# Mutating a minibinder against a Burkholderiales OmpA protein

The target is the cell envelope biogenesis protein OmpA from Burkholderiales, possibly just one domain of it. The site spans helices, strands and loops, and mixes charged and nonpolar side chains.

Target sequence: MEEGSMGRLLWKWSAACWLAIGLAACQSPVQQPAAPGLSPEQVQVLRSHGFEDQGGSWALMMPSKLLFAVDTDQLGSQQADYVNQLAQDLKRVGIQSVRVEGHTDDTGPVLYNQQLSERRAQRVAEQLVRAGMDPLQISTRGWGNSKPLPMAQGQDARRENRRVAIIIPAPVGP

Starting minibinder, 72 residues: LTEEKIKKIKDEFEEKGKEYLKEKGVDENRIRVIEARDGDKVYLAIFLKSFEDPDERELLADLRKKLKDLLQ

The two are predicted to dock like this:
Amino acid sequence: MEEGSMGRLLWKWSAACWLAIGLAACQSPVQQPAAPGLSPEQVQVLRSHGFEDQGGSWALMMPSKLLFAVDTDQLGSQQADYVNQLAQDLKRVGIQSVRVEGHTDDTGPVLYNQQLSERRAQRVAEQLVRAGMDPLQISTRGWGNSKPLPMAQGQDARRENRRVAIIIPAPVGP
Amino acid sequence: LTEEKIKKIKDEFEEKGKEYLKEKGVDENRIRVIEARDGDKVYLAIFLKSFEDPDERELLADLRKKLKDLLQ
Repeated sequence: MEEGSMGRLLWKWSAACWLAIGLAACQSPVQQPAAPGLSPEQVQVLRSHGFEDQGGSWALMMPSKLLFAVDTDQLGSQQADYVNQLAQDLKRVGIQSVRVEGHTDDTGPVLYNQQLSERRAQRVAEQLVRAGMDPLQISTRGWGNSKPLPMAQGQDARRENRRVAIIIPAPVGP
Repeated sequence: LTEEKIKKIKDEFEEKGKEYLKEKGVDENRIRVIEARDGDKVYLAIFLKSFEDPDERELLADLRKKLKDLLQ
């Protein structure tokens, strides 16, 4: 006699569960409109490589693994492996835009240092591309000796200034 | 066998890319063709040295399209 009541009760309960699940899912379209900040996973990857937040962009300003010897723009195999791993991690979390900045120490002519710093940036950028990043998303800049690091301990500032810095520009979307 | 064919294609892309850049009034020596990997996939990437200008995004994209069409 009350058989239909039992079947309807079970059906109602199932429908209500599905609706509640659907509403919860719709309730957080976070809804991050265009141009939000980086996701937590992206930030975690950047921090794991030693990037620091620069107020919208992220910078790896003193990568000990991207130091160069005097008068060279060549990457050793250990440096190339680091850049390959960085590129893979950036791609994995959807970070595609990168700016690569080259530097020299304060020795030698200004024009020579400008050109050497650009070649250093170019070598790192080429390694990122070899690892599968899109050249359209990578820019390079050489600074010569015009942007030295703050005073380094031990007065080895020249060695530390023979470097490449890597910048993740502020996101433009997503 | 494959390495020799890849080198031949790289050289052809650089030669034709220089011609294209010269036609556009751009320094032809800025082109680089690089063997790149994405996982197990190997491909040739076309790179412009000192690439920074947003207007150059269209230049590089058009160059890539023109060189890709040479494989047809």

All structures and binding outcomes here are computed, and none comes from an experiment. Each trial mutates the baseline, meaning the best design so far, and is compared with it. The starting binder cannot be placed reliably on the target.

## Trial 1: Lys49Ala

Lys49Ala, in a binder loop, ranks lower than the baseline and is dropped. It trims a long, positive side chain to a methyl group, but neither design has a dependable pose to explain the loss.

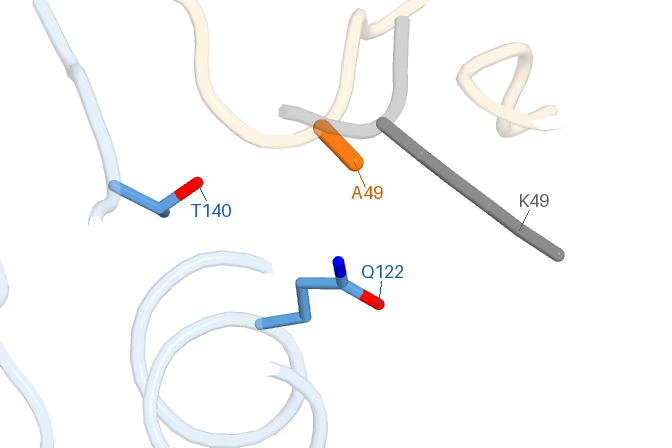
Lys49Ala with target Gln122 and Thr140; close-ups show the old side chain in gray, the new in orange and target residues in blue. In every panel, a dashed line is a polar contact in that particular model; the discussion ignores those that don't recur across predictions.

## Trial 2: Arg64Asn

Arg64Asn, in the binder's second helix, lowers predicted affinity, so arginine stays. Asparagine is shorter and neutral, though with both placements uncertain, no lost contact can be named.

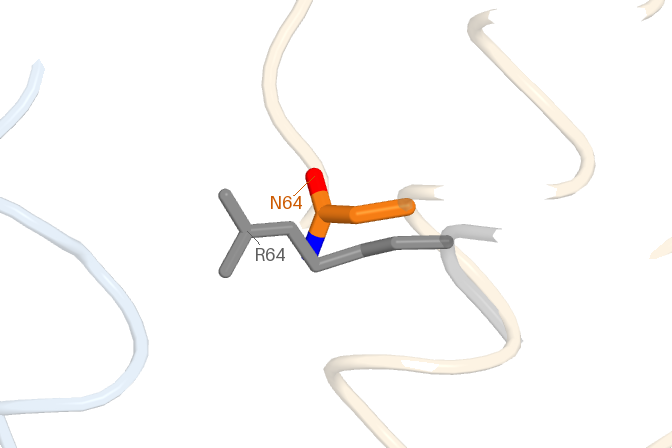
Arg64Asn in overlaid designs, with no target residue near enough to draw.

## Trial 3: Arg37Glu and Phe47Lys

With Arg37Glu and Phe47Lys together, the design is predicted to bind worse, and neither is kept. One reverses a charge on the binder's first strand, while the other replaces an aromatic ring on its second with a charged chain. Their effects cannot be separated, and the pose remains unclear.

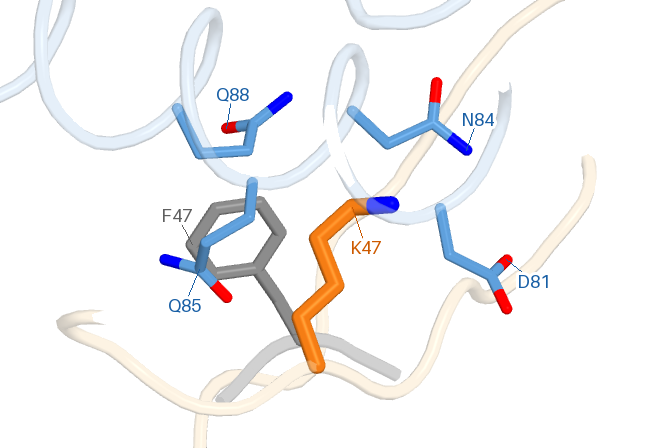
Phe47Lys in overlaid designs, with target Asp81, Asn84, Gln85 and Gln88.

## Trial 4: Arg57Met

Arg57Met ranks lower and is set aside. Methionine preserves much of the side chain's length on the binder's second helix but removes its charge. There is no trustworthy interface to show why that might matter.

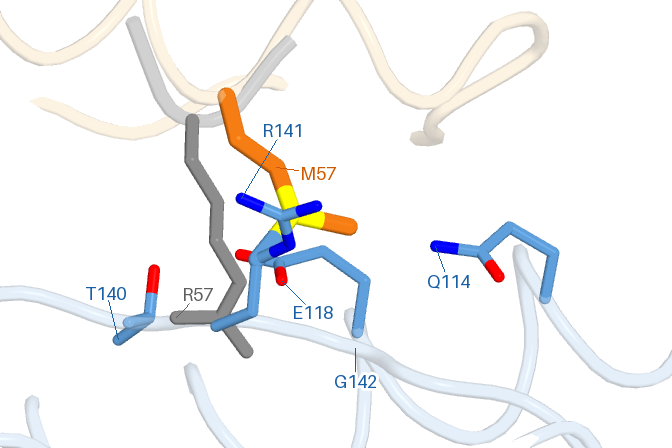
Arg57Met in overlaid designs, with target Gln114, Glu118, Thr140 and Arg141.

## Trial 5: Ala61Tyr

Ala61Tyr leaves predicted affinity about the same, and the baseline stands. The binder's second helix seems to tolerate a large ring here, although the complex is still too uncertain to interpret.

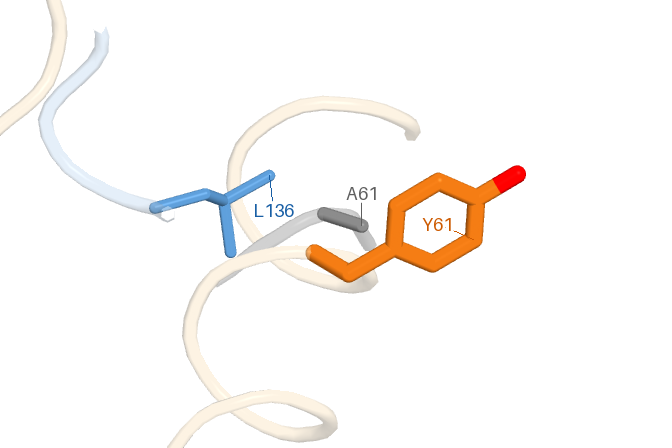
Ala61Tyr with target Leu136.

## Trial 6: Ser50Ala

Predicted affinity falls with Ser50Ala, so serine remains. The binder loop loses a hydroxyl capable of hydrogen bonding, but neither model establishes a partner for it.

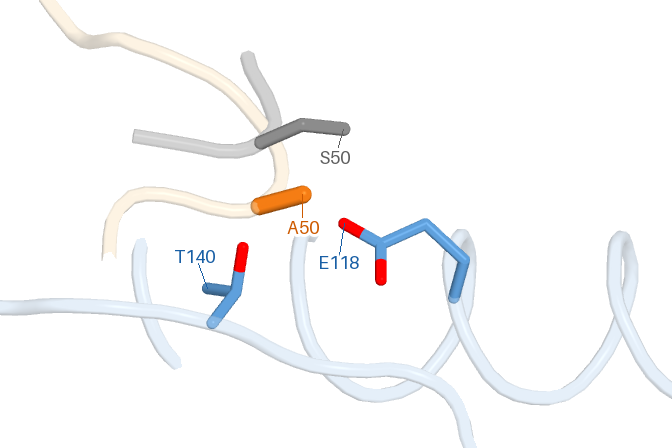
Ser50Ala with target Glu118 and Thr140.

## Trial 7: Leu60Lys

The Leu60Lys variant is predicted to bind worse and is discarded. A charge replaces a hydrophobic side chain on the binder's second helix, again without reliable contacts to account for the result.

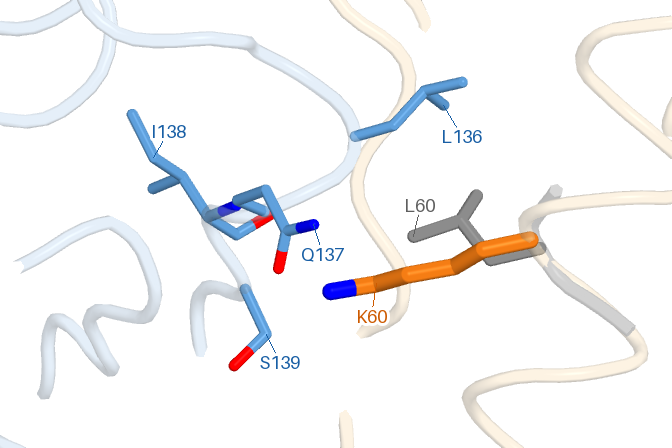
Leu60Lys in overlaid designs, with target Leu136, Gln137, Ile138 and Ser139.

## Trial 8: Ser50Asn and Glu52Asp

The combination of Ser50Asn and Glu52Asp ranks far higher and becomes the baseline. The binder now has a well-defined position. In its loop, Asn50 rests against target Glu118 and hydrogen-bonds through its backbone to target Thr140. Binder Asp52 forms salt bridges with target Arg99 and Arg141, and also lies against the latter.

Aspartate has glutamate's charge but one less methylene, so it may hold its carboxylate at a better distance from these arginines. This trial alone cannot divide the credit between the mutations.

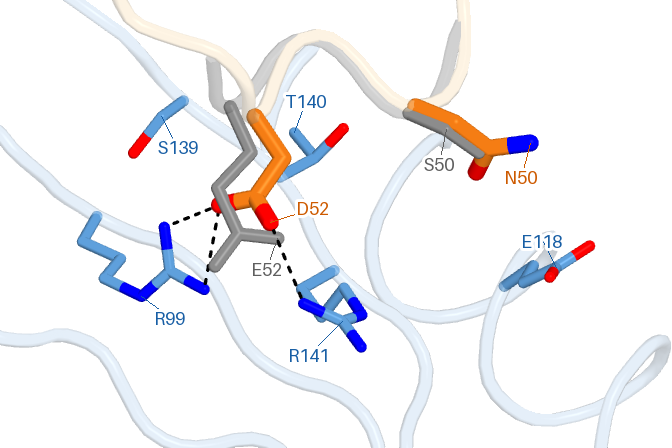
Ser50Asn and Glu52Asp in overlaid designs, with target Arg99, Glu118, Thr140 and Arg141.

## Trial 9: Arg32Leu

Arg32Leu sharply lowers predicted affinity and is rejected. On the binder's first strand, Arg32 forms a salt bridge with target Glu126, despite sitting near the target's positive Arg123 and Arg130. Leucine cannot make that bridge and the pose becomes uncertain, suggesting that the attraction outweighs the nearby repulsion.

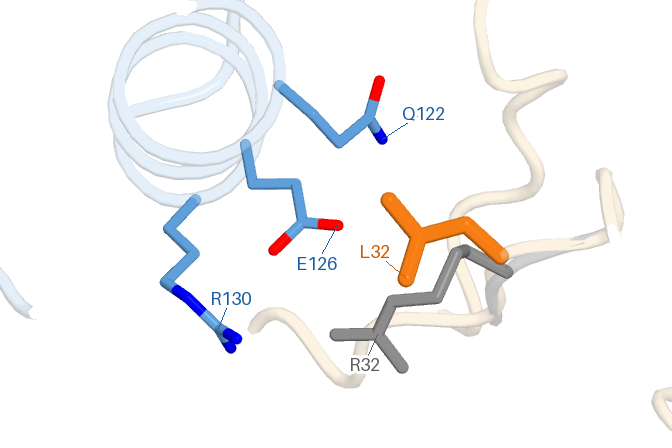
Arg32Leu in overlaid designs, with target Gln122, Glu126 and Arg130.

## Trial 10: Ile34Leu

Ile34Leu ranks far lower, so isoleucine stays. This first-strand residue nestles against Glu126, Val129 and Arg130 on a target helix, whereas the leucine variant has no convincing placement. The two side chains are isomers, which points to shape: isoleucine branches closer to the backbone, and that may suit both the strand and this patch.

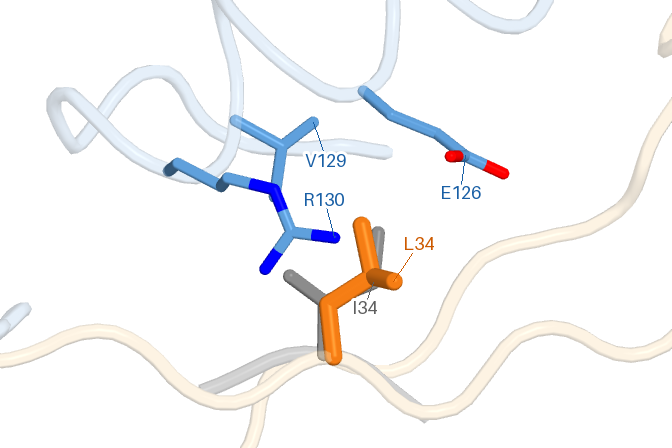
Ile34Leu in overlaid designs, with target Glu126, Val129 and Arg130.

## Trial 11: Arg37Val

Arg37Val raises predicted affinity and joins the baseline. Binder Arg37 makes backbone-to-backbone hydrogen bonds with target Arg130 and Gly132, while valine only grazes Arg130, so the contacts do not explain the gain. Valine's preference for strands may help, as may removing a positive charge near Arg130. The earlier Arg37Glu also removes that charge, but Phe47Lys obscures its effect.

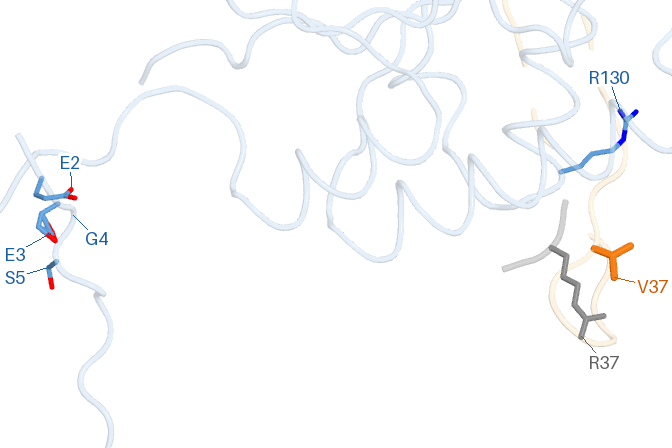
Arg37Val with target Arg130 and Glu2 through Ser5.

## Trial 12: Phe51Pro

With Phe51Pro, the design is predicted to bind far worse, and the baseline holds. Phe51, in the binder loop, leans on target Leu136 and uses its backbone to hydrogen-bond with target Thr140. Proline lacks both the aromatic ring and the backbone amide hydrogen, and it restricts the loop's shape. Any of these could explain why the variant has no settled pose.

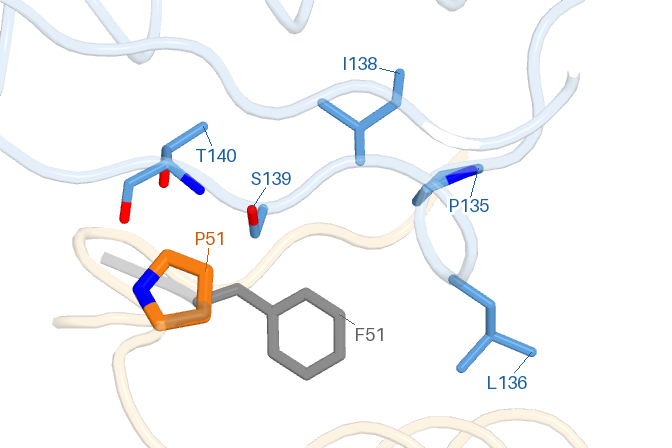
Phe51Pro in overlaid designs, with target Pro135, Leu136, Ile138 and Thr140.

## Trial 13: Arg64Ile

Arg64Ile ranks much lower and is not kept. Isoleucine preserves the binder helix's contact with target Leu136 but loses the salt bridge to target Asp134. Elsewhere, binder Lys49 loses its packing against target Gln122. Nonpolar contact alone seems insufficient at position 64, consistent with the lower rank of neutral asparagine in trial 2.

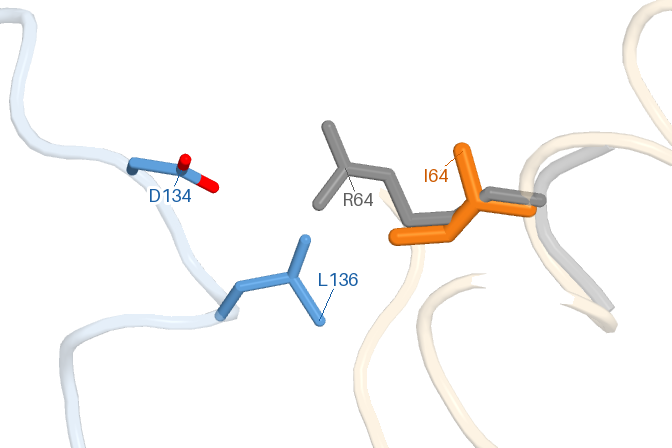
Arg64Ile with target Asp134 and Leu136.

## Trial 14: Asp52Glu

Predicted affinity drops steeply with Asp52Glu, so aspartate is retained. Binder Asp52 pairs with target Arg99 and Arg141, while the longer glutamate leaves the binder's position in doubt. Because Asn50 is still present, this reversal isolates position 52 and suggests that reach matters even when charge is conserved.

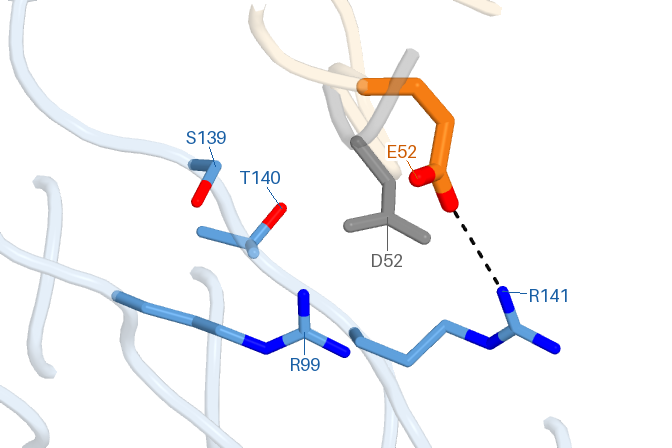
Asp52Glu with target Arg99, Ser139, Thr140 and Arg141.

## Trial 15: Lys49Ala

Lys49Ala ranks higher on this baseline and is carried forward. The binder's lysine lies against target Gln122, which alanine scarcely reaches, but contacts appear along the first strand. Binder Ala36 meets target Arg130, binder Val37 forms a backbone-to-backbone hydrogen bond with that same residue, and binder Asp38 gains a salt bridge to target Lys91.

Binder Arg32 also no longer sits close to target Arg123 and Arg130, while binder Phe47 loses contact with target Glu126. The smaller side chain may let the binder settle more favorably. Since the same mutation ranks lower in trial 1, its benefit apparently depends on the mutations adopted in between.

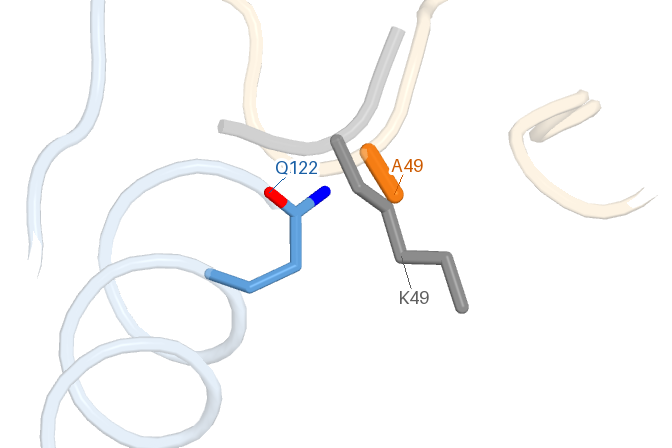
Lys49Ala with target Gln122.

## Trial 16: Arg32Lys and Asp38Leu

Together, Arg32Lys and Asp38Leu give far lower predicted affinity, and both are dropped. In the baseline, these first-strand residues form salt bridges with target Glu126 and Lys91, respectively; the variant cannot be placed with confidence. Lysine keeps the positive charge with a different geometry, and leucine removes the negative one. Either or both could be responsible.

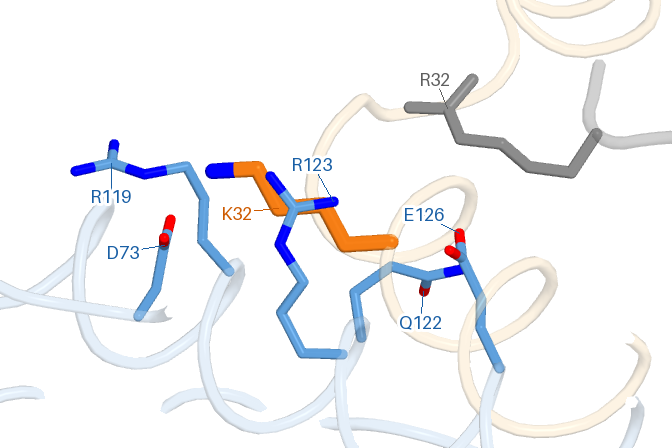
Arg32Lys in overlaid designs, with target Asp73, Arg119, Gln122, Arg123 and Glu126.

## Trial 17: Asp52Glu

Asp52Glu, now alongside Ala49, ranks far lower and leaves the baseline unchanged. Here binder Asp52 forms a salt bridge with target Arg99 and rests against target Arg141. Glutamate again yields no reliable pose, strengthening the inference that this loop needs the shorter acid.

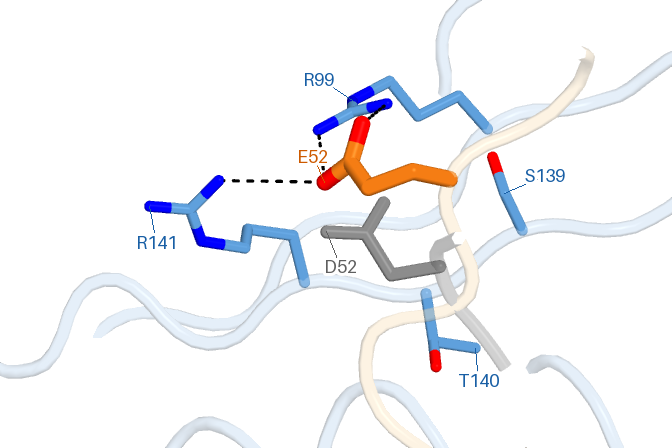
Asp52Glu with target Arg99, Ser139, Thr140 and Arg141.

## The final design: Arg37Val, Lys49Ala, Ser50Asn and Glu52Asp

The best design overall comes from trial 15. It ranks far higher than the start and has a confidently predicted interface.

Final sequence: LTEEKIKKIKDEFEEKGKEYLKEKGVDENRIRVIEAVDGDKVYLAIFLANFDDPDERELLADLRKKLKDLLQ

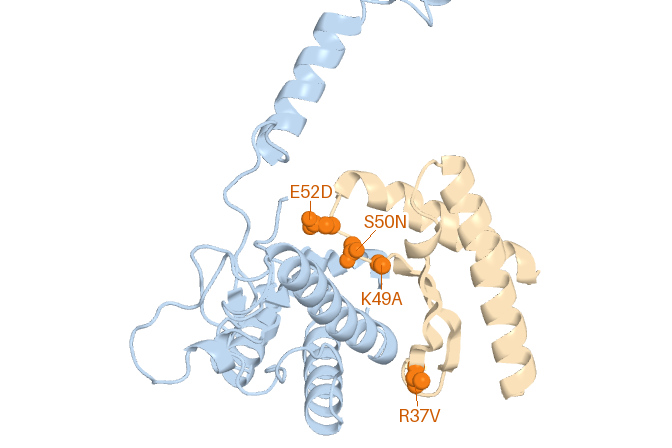
The final complex, with the target pale blue, the binder pale orange and side chains that differ from the start as orange spheres.

## What this target wants from a binder

In the binder loop, the predictions favor aspartate at 52, facing target Arg99 and Arg141, and phenylalanine at 51, touching target Leu136 with its backbone free to bond to target Thr140. A small alanine at 49 helps in the later background. Asn50 hydrogen-bonds through its backbone to target Gln122 in the final model, but its separate contribution is untested.

Along the binder's first strand, they favor arginine at 32 for target Glu126, and the beta-branched isoleucine at 34 and valine at 37 near target Arg130. Binder Asp38 pairs with target Lys91, and the second strand's Phe47 covers target Ala125, Val129, Pro135 and Ile138, though neither is mutated alone.

On the binder's second helix, they favor arginine at 64 for target Asp134, hydrophobic leucine at 60 against target Pro135 and Leu136, and arginine at 57 to hydrogen-bond with the Leu136 backbone.

The predictions argue against neutralizing binder Arg32 or Arg64 and against proline at 51. They also disfavor the seemingly conservative Ile34Leu and Asp52Glu, where branching and length appear to matter even though the chemical class is unchanged.